# Fitting a minibinder to the helices of a bHLH domain

A helical surface rich in leucine, isoleucine and valine poses an awkward chemical problem. Its greasy side chains reward burial, but they offer no hydrogen bonds to steer a partner into place. A binder has to match their shape while accommodating the polar groups around them.

The target here is a bHLH domain-containing protein from Pentapetalae, and the binder is a helical miniprotein of 71 residues. All structures and changes in binding are computational predictions, not measurements.

Target sequence: MSSRRSRSRQSGASAEITDAQITDLVSKLQQLIPELRARRSDKVSSAKVLQETCNYIKNLHREVDDLSDRLSELLANTDSNSAQAAIIRSLLM

Starting binder: SNIMERLSEIRKILLQFAELVPDDEELSKLVREALEVFGPLIEDLENNPDANPEIIREYKKYYKEFEKIFQ

Modelled complex:
Amino acid sequence: MSSRRSRSRQSGASAEITDAQITDLVSKLQQLIPELRARRSDKVSSAKVLQETCNYIKNLHREVDDLSDRLSELLANTDSNSAQAAIIRSLLM
Amino acid sequence: SNIMERLSEIRKILLQFAELVPDDEELSKLVREALEVFGPLIEDLENNPDANPEIIREYKKYYKEFEKIFQ
Repeated sequence: MSSRRSRSRQSGASAEITDAQITDLVSKLQQLIPELRARRSDKVSSAKVLQETCNYIKNLHREVDDLSDRLSELLANTDSNSAQAAIIRSLLM
Repeated sequence: SNIMERLSEIRKILLQFAELVPDDEELSKLVREALEVFGPLIEDLENNPDANPEIIREYKKYYKEFEKIFQ
């Protein structure tokens, strides 16, 4: 089987290993992204999972921007040397 | 810290994904787009005077690995 199928760029064993690795990575991404975790399905393509991963990261970036703006407002209304100001700065982590 | 750990793991998975699909233009493009989203986040953190420098260094390290894979 494998030696008969040693045609260039048509090795089934190599393609099967790569497909299994991709399936594993897709499954891991689905577990890390909350919207995908609840909707695990054989019908979700690798492209769709990657698109949703990109959307998730963009949404987190938007949330970081919103938090930074809100923390700046709080710092403007808070003593800059206080323990409260130090706690607020640590939230940017 | 849970979000930062999750982002770190997603980034590692995307880098592994990129190594597996170099001949698939659609998937390679999507992986690159997902990894590129981290660049603006790093830049925003650098411009924030209250940002934690250790976090910025971590993000820059992973972004550097992304650039090696795609250029």

At the outset, binder helix 1 lies against target residues from Q21 to L32 and reaches across to target Y56 and L60. Binder helix 2 follows the target from S46 to H61. Each mutant is made from the current lead, initially the starting design, and compared with it. Mutations are always in the binder.

## Helix 1 and the loops

The first mutant is M4H+I10T. Binder M4 has no steady partner, while I10 rests against target L32 and Y56. Predicted binding is weaker, and the mutant cannot be placed reliably on the target, so its contacts are unknown. A small, polar threonine may cover this greasy patch poorly, though M4H could also contribute.

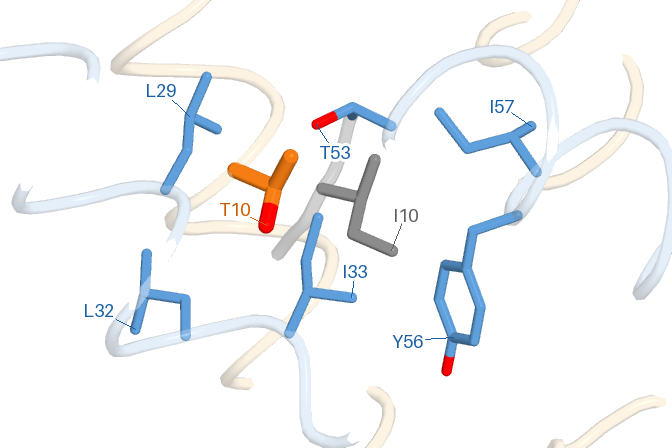
I10T beside target L29, L32 and Y56, with the old side chain in gray, the new one in orange and target residues in blue. In every panel, a dashed line is a polar contact in that particular model; only those that persist from model to model count as bonds in the text.

V21I+I55G changes two loop residues: V21 grazes target I22, and I55 leans on target M93. The modelled interface deteriorates, leaving no trustworthy arrangement to inspect. Glycine removes a side chain and may loosen the loop, but its effect cannot be separated from that of V21I.

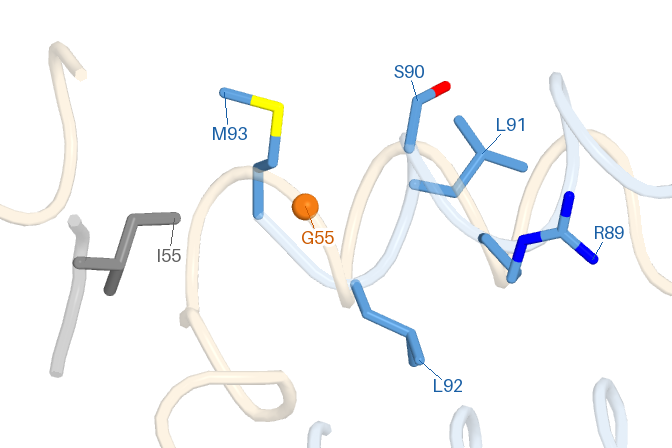
I55G laid onto the earlier design's pose, near target L91, L92 and M93.

In N48I+I55R, the residues replaced are N48, which hydrogen-bonds to target S68, and I55, the neighbor of target M93. Predicted binding is essentially unchanged, and the starting design remains the lead. Neither new side chain finds a steady partner. The binder shifts, so that its D50 leaves target L92 while its L41 gains target L60. These loop contacts seem dispensable, or else the new helix contact offsets their loss.

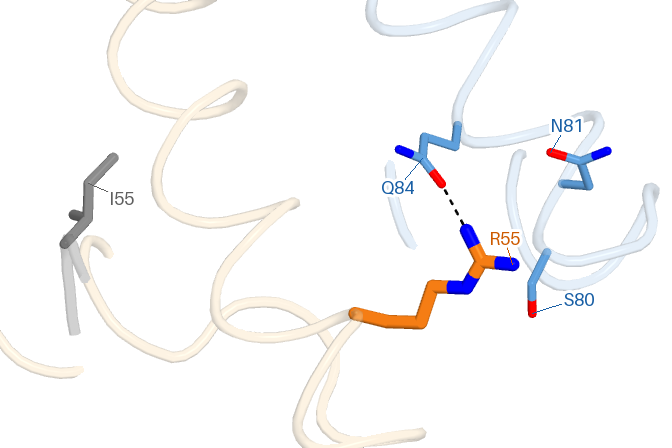
I55R near target S80, N81 and Q84, with the old binder laid onto the new pose.

## Around target Y56, L60 and V64

I3L+R6L+D44E+L45A involves both contacting helices. Binder I3 and L45 lightly brush target L60 and V64, respectively. R6 lies against target L32 and hydrogen-bonds to target Y56, while D44 hydrogen-bonds to target H61. The result is weaker predicted binding, with no dependable placement. Leucine cannot make the arginine's hydrogen bond, which is one possible cost among several.

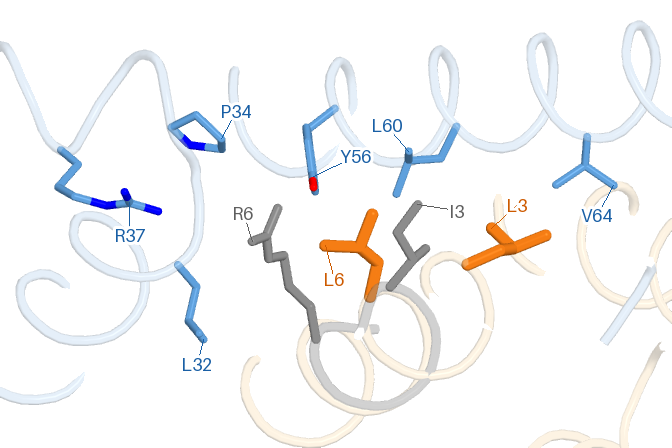
R6L and I3L laid onto the earlier design's pose, with target L32, Y56 and L60.

R6H+E33Y replaces the same arginine, along with E33, which only skims target C54. Here the modelled interface deteriorates and the binder's position becomes uncertain. Although R6 sits near the like charge of target R37, its long reach toward target Y56 may be worth that repulsion. The added tyrosine could also be responsible.

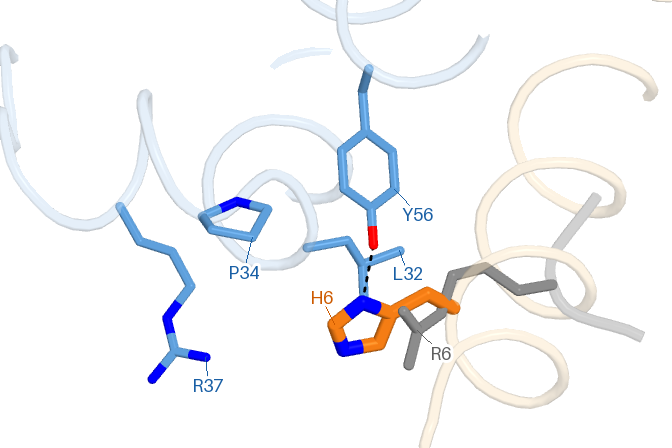
R6H among target L32, P34, R37 and Y56.

Next comes L7Y+E26V. Binder L7 contacts target L60, and E26 just reaches target A47. Binding is predicted to be weaker, and no clear arrangement emerges. Tyrosine's broad ring may fit poorly where leucine meets leucine, although E26V clouds that reading.

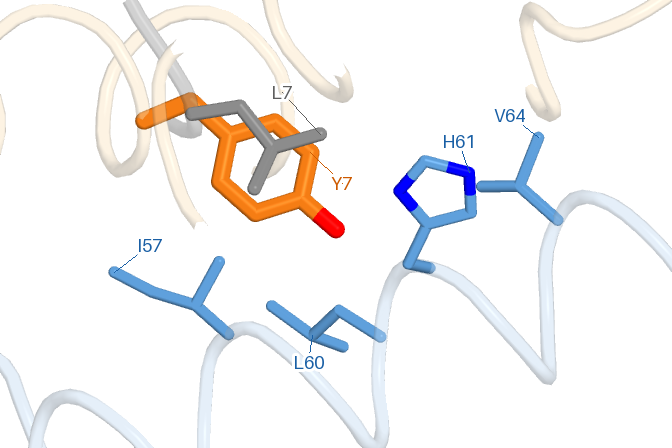
L7Y beside target I57, L60, H61 and V64.

I3L+N48M alters the residue that brushes target L60 and the one that hydrogen-bonds to target S68. The modelled interface improves, and this mutant becomes the current lead. L3 now sits firmly against target L60, and M48 stretches across target V64, L67 and S68. As the binder shifts, its L27 gains target L50 and its L41 gains target L60, while D50 loses target L92.

Flexible methionine plausibly reaches a nonpolar patch that neither asparagine nor the branched isoleucine covers. Both mutations add contact, however, so neither earns sole credit.

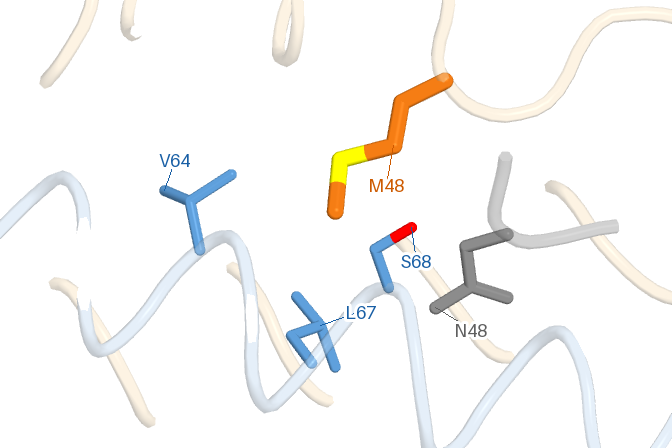
N48M with target V64, L67 and S68, the old binder laid onto the new pose.

## The hydrophobic face and its margins

With L3 and M48 in place, the next mutant is L7Y+I10P+I55V+Y62F. In this lead, I10 nestles among target L29, L32 and Y56. Binder L7 grazes target L60, Y62 grazes target L67 and R70, and I55 has no steady partner. Predicted binding is much weaker, without a credible bound arrangement. Proline is the obvious suspect, since it lacks the backbone NH that a helix needs for regular hydrogen bonding.

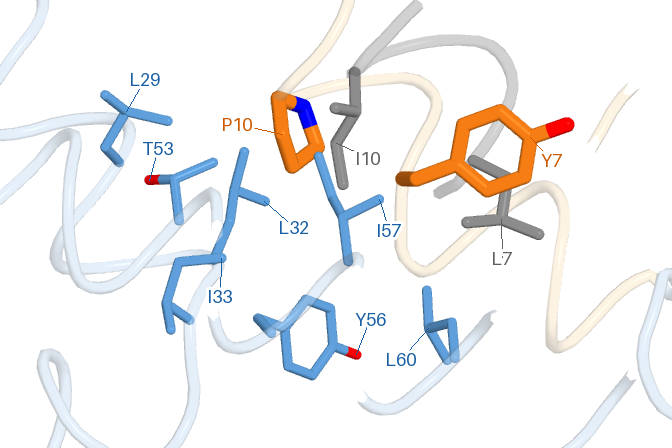
I10P and L7Y facing target L29, L32, Y56 and L60.

R6E+I10E+F17I+L27V reaches across the hydrophobic face. Binder R6 and I10 both contact target L32 and Y56. F17 is surrounded by target I22, L25, V26, L29, S46 and L50, and L27 meets target S46, A47 and L50. The modelled interface deteriorates sharply, and new contacts cannot be assigned. Putting carboxylates against nonpolar surface while shrinking two hydrophobic side chains probably compounds the damage.

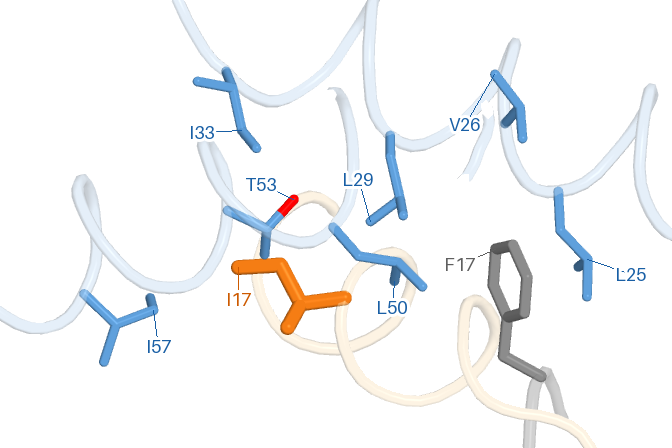
F17I laid onto the earlier design's pose, among target L25, V26, L29 and L50.

L20F+P40V+L45Y+Q71R works along the margins. Binder L20 touches target Q21 and I22, P40 touches target H61, and L45 touches target V64, while the terminal Q71 makes no lasting contact. Much weaker predicted binding follows, with the placement unresolved. The two aromatic rings may crowd sites that accommodate leucine, and replacing proline could reshape helix 2.

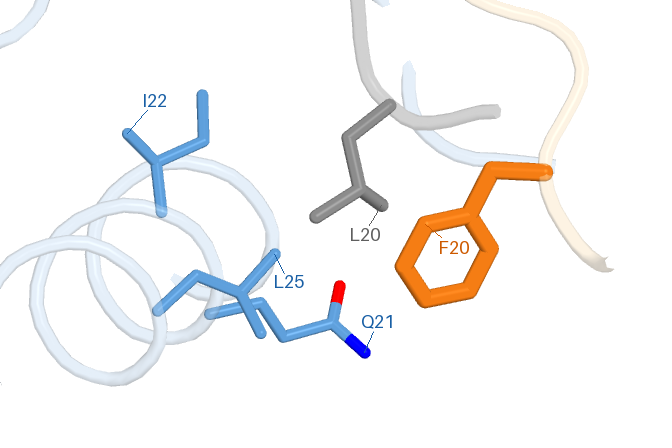
L20F laid onto the earlier design's pose, beside target Q21, I22 and L25.

I10N+F66V pairs the isoleucine facing target L29, L32 and Y56 with a helix 3 residue that has no steady target contact. Predicted binding falls steeply, and the mutant has no well-defined position. Asparagine's amide would be costly to bury among leucines, while the smaller V66 might disturb the binder's own packing.

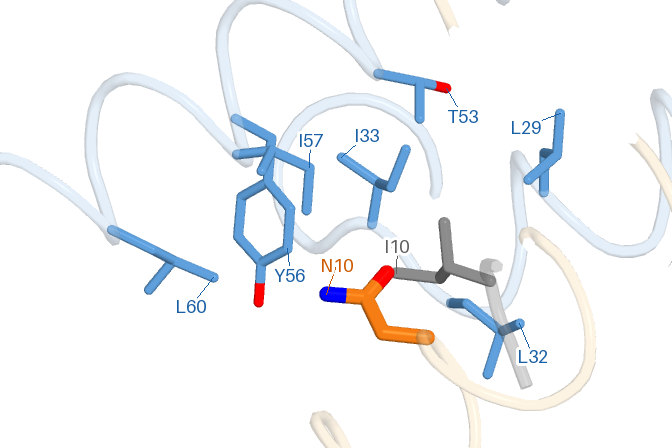
I10N laid onto the earlier design's pose, with target L29, L32 and Y56.

In Q16I+V31A+D44N+Q71M, Q16 starts against target L25 and V31 against target L50. D44 hydrogen-bonds to target H61 near the like charge of target D65, and Q71 has no regular partner. The modelled interface deteriorates, with no reliable geometry to explain why. Any relief from neutralizing D44 may be outweighed by a poorer hydrogen bond or by alanine's thinner coverage of target L50.

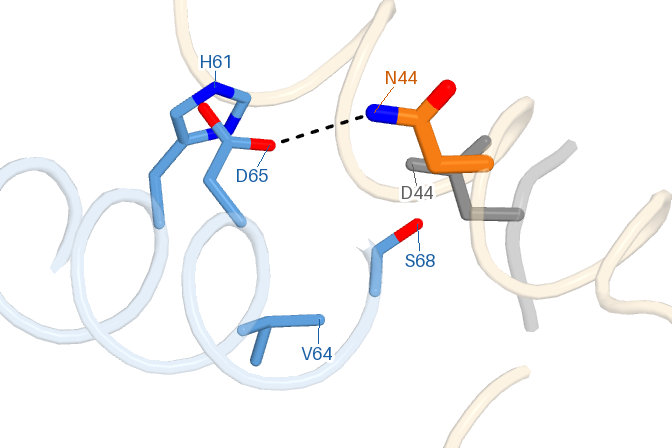
D44N near target H61, V64, D65 and S68.

I10V+L14T+F38L+F66W trims three contacting residues and enlarges F66, which lacks a target partner. I10 meets target L29, L32 and Y56, L14 meets target T53, and F38 meets target I57. Predicted binding is far weaker, and the complex is too uncertain to read. Trimming several neighbors together may leave the interface underfilled, although the bulky tryptophan could also strain the binder.

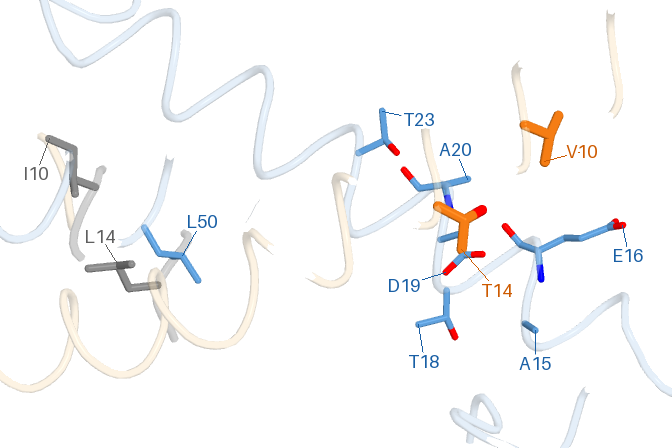
I10V and L14T laid onto the earlier design's pose, with target residues including T18, D19, T23 and L50.

## Helix 2 against target I57 and K58

V37A+D50G shortens V37, which lies against target I57 and K58, and removes the side chain of D50, now without a steady partner. Predicted binding is stronger, so both mutations join the current lead. The binder shifts, with A37 keeping the same partners and G50 lightly touching target L91. These contacts do not readily explain the gain. Alanine may favor the helix or allow a closer approach, and glycine may let the loop relax.

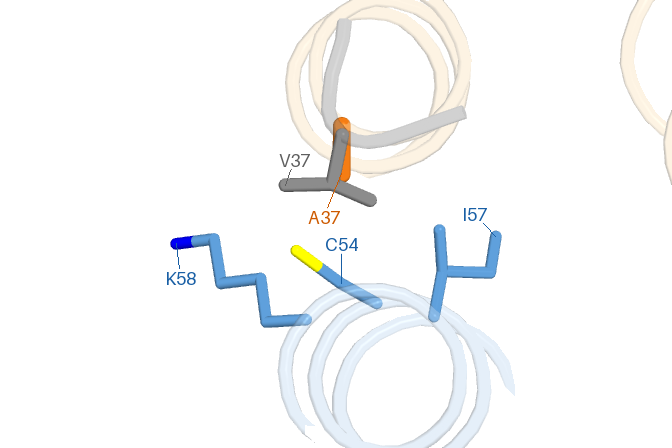
V37A beside target C54, I57 and K58.

A37E+E65N changes that new alanine beside target I57 and K58, together with binder E65, which has no steady target contact. The modelled interface deteriorates badly. E37 ends up against target H61 and V64, close to the negative charge of target D65, and N65 stays unengaged. Extra bulk and charge repulsion at position 37 are the likeliest explanation, given that valine and alanine both fit there.

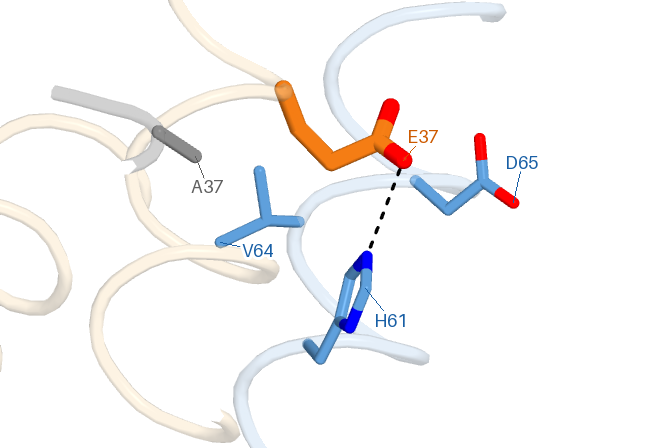
A37E with target H61, V64 and D65, the old binder laid onto the new pose.

## Around target L29, L32 and I57

F17W+F38L+I55L+F66Y starts from the lead carrying A37 and G50. F17 sits among target I22, L25, V26, L29 and L50. Binder F38 contacts target I57, I55 now contacts target L91, and F66 has no steady partner. The modelled interface improves, and all four mutations are carried forward.

In the shifted complex, W17 keeps the phenylalanine's partners and adds target S46. L38 still meets target I57, L55 grazes target I87, Y66 gains target L67, and binder L3 settles back against target L60. The larger indole plausibly fills its hydrophobic hollow more fully, though Y66 may matter too. F38L also appears in an earlier mutant with far weaker predicted binding, a reminder that a group's result need not apply to each member.

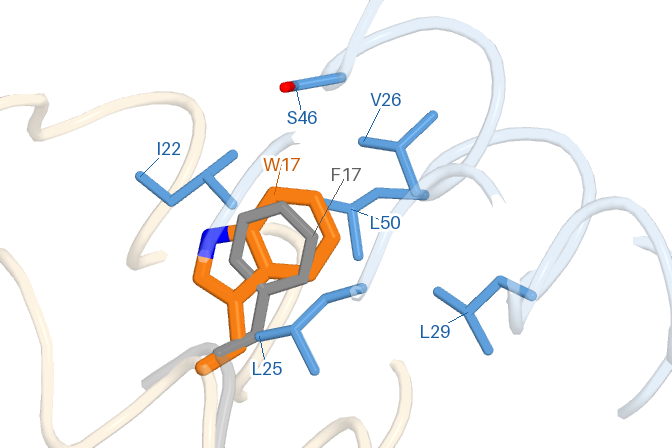
F17W among target I22, L25, V26, L29, S46 and L50.

E9M+L38I replaces E9, which lies against target L32, and L38, which lies against target I57. Predicted binding stays about level, and the current lead is retained. Both new residues keep the same partners. Glutamate's carbon stem may already provide the contact available at position 9, while position 38 seems to accept several hydrophobic shapes.

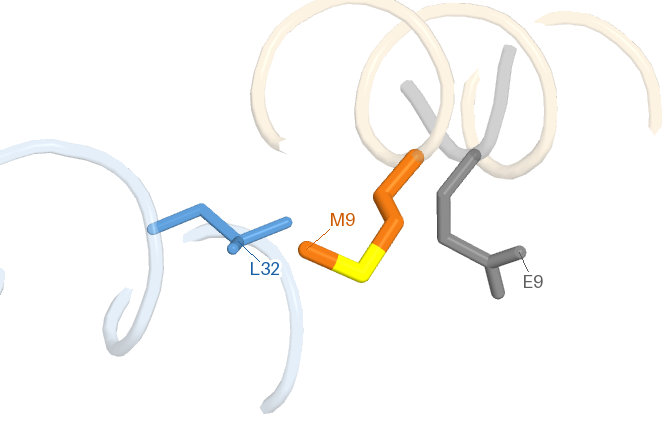
E9M beside target L32, with the old binder laid onto the new pose.

## The whole interface

The best design carries I3L+F17W+V37A+F38L+N48M+D50G+I55L+F66Y. Its predicted binding is much stronger than that of the starting design, and its interface is modelled with confidence.

Final binder: SNLMERLSEIRKILLQWAELVPDDEELSKLVREALEALGPLIEDLENMPGANPELIREYKKYYKEYEKIFQ

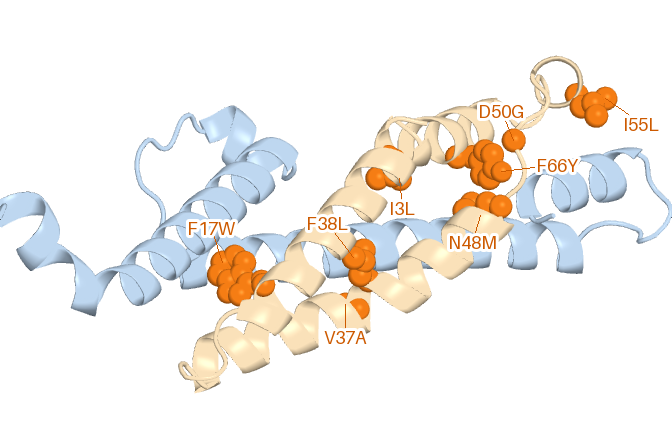
The final complex, with the target in pale blue, the binder in pale orange and side chains that differ from the start as orange spheres.

The predictions favor a continuous hydrophobic face on two binder helices. On helix 1, that means a large aromatic at position 17, isoleucines at 10 and 13 near target L29, and leucines at 3 and 7 against target L60. On helix 2, L27, L30 and V31 cover target L50, while L41 and L45 extend the strip to target V64. Position 37 appears to suit a small nonpolar residue, and 38 a medium or large one. Farther along, binder P49, Y59, Y66 and I69 cover target residues between V64 and M93. Binder M48 arrives with a gain but is not among the final contacts, so its lasting role is uncertain.

Polar contacts line this face: binder R6 hydrogen-bonds to target Y56, D44 hydrogen-bonds to target H61, and E33 forms a salt bridge with target K58.

Because every mutant combines changes, the warnings are inferences. Every replacement tried at binder R6, L7, I10, D44 or L45 accompanies weaker predicted binding. The predictions therefore favor keeping those residues, and avoiding polar groups or proline at position 10, glutamate at 37, and the trimming of several central hydrophobic side chains at once.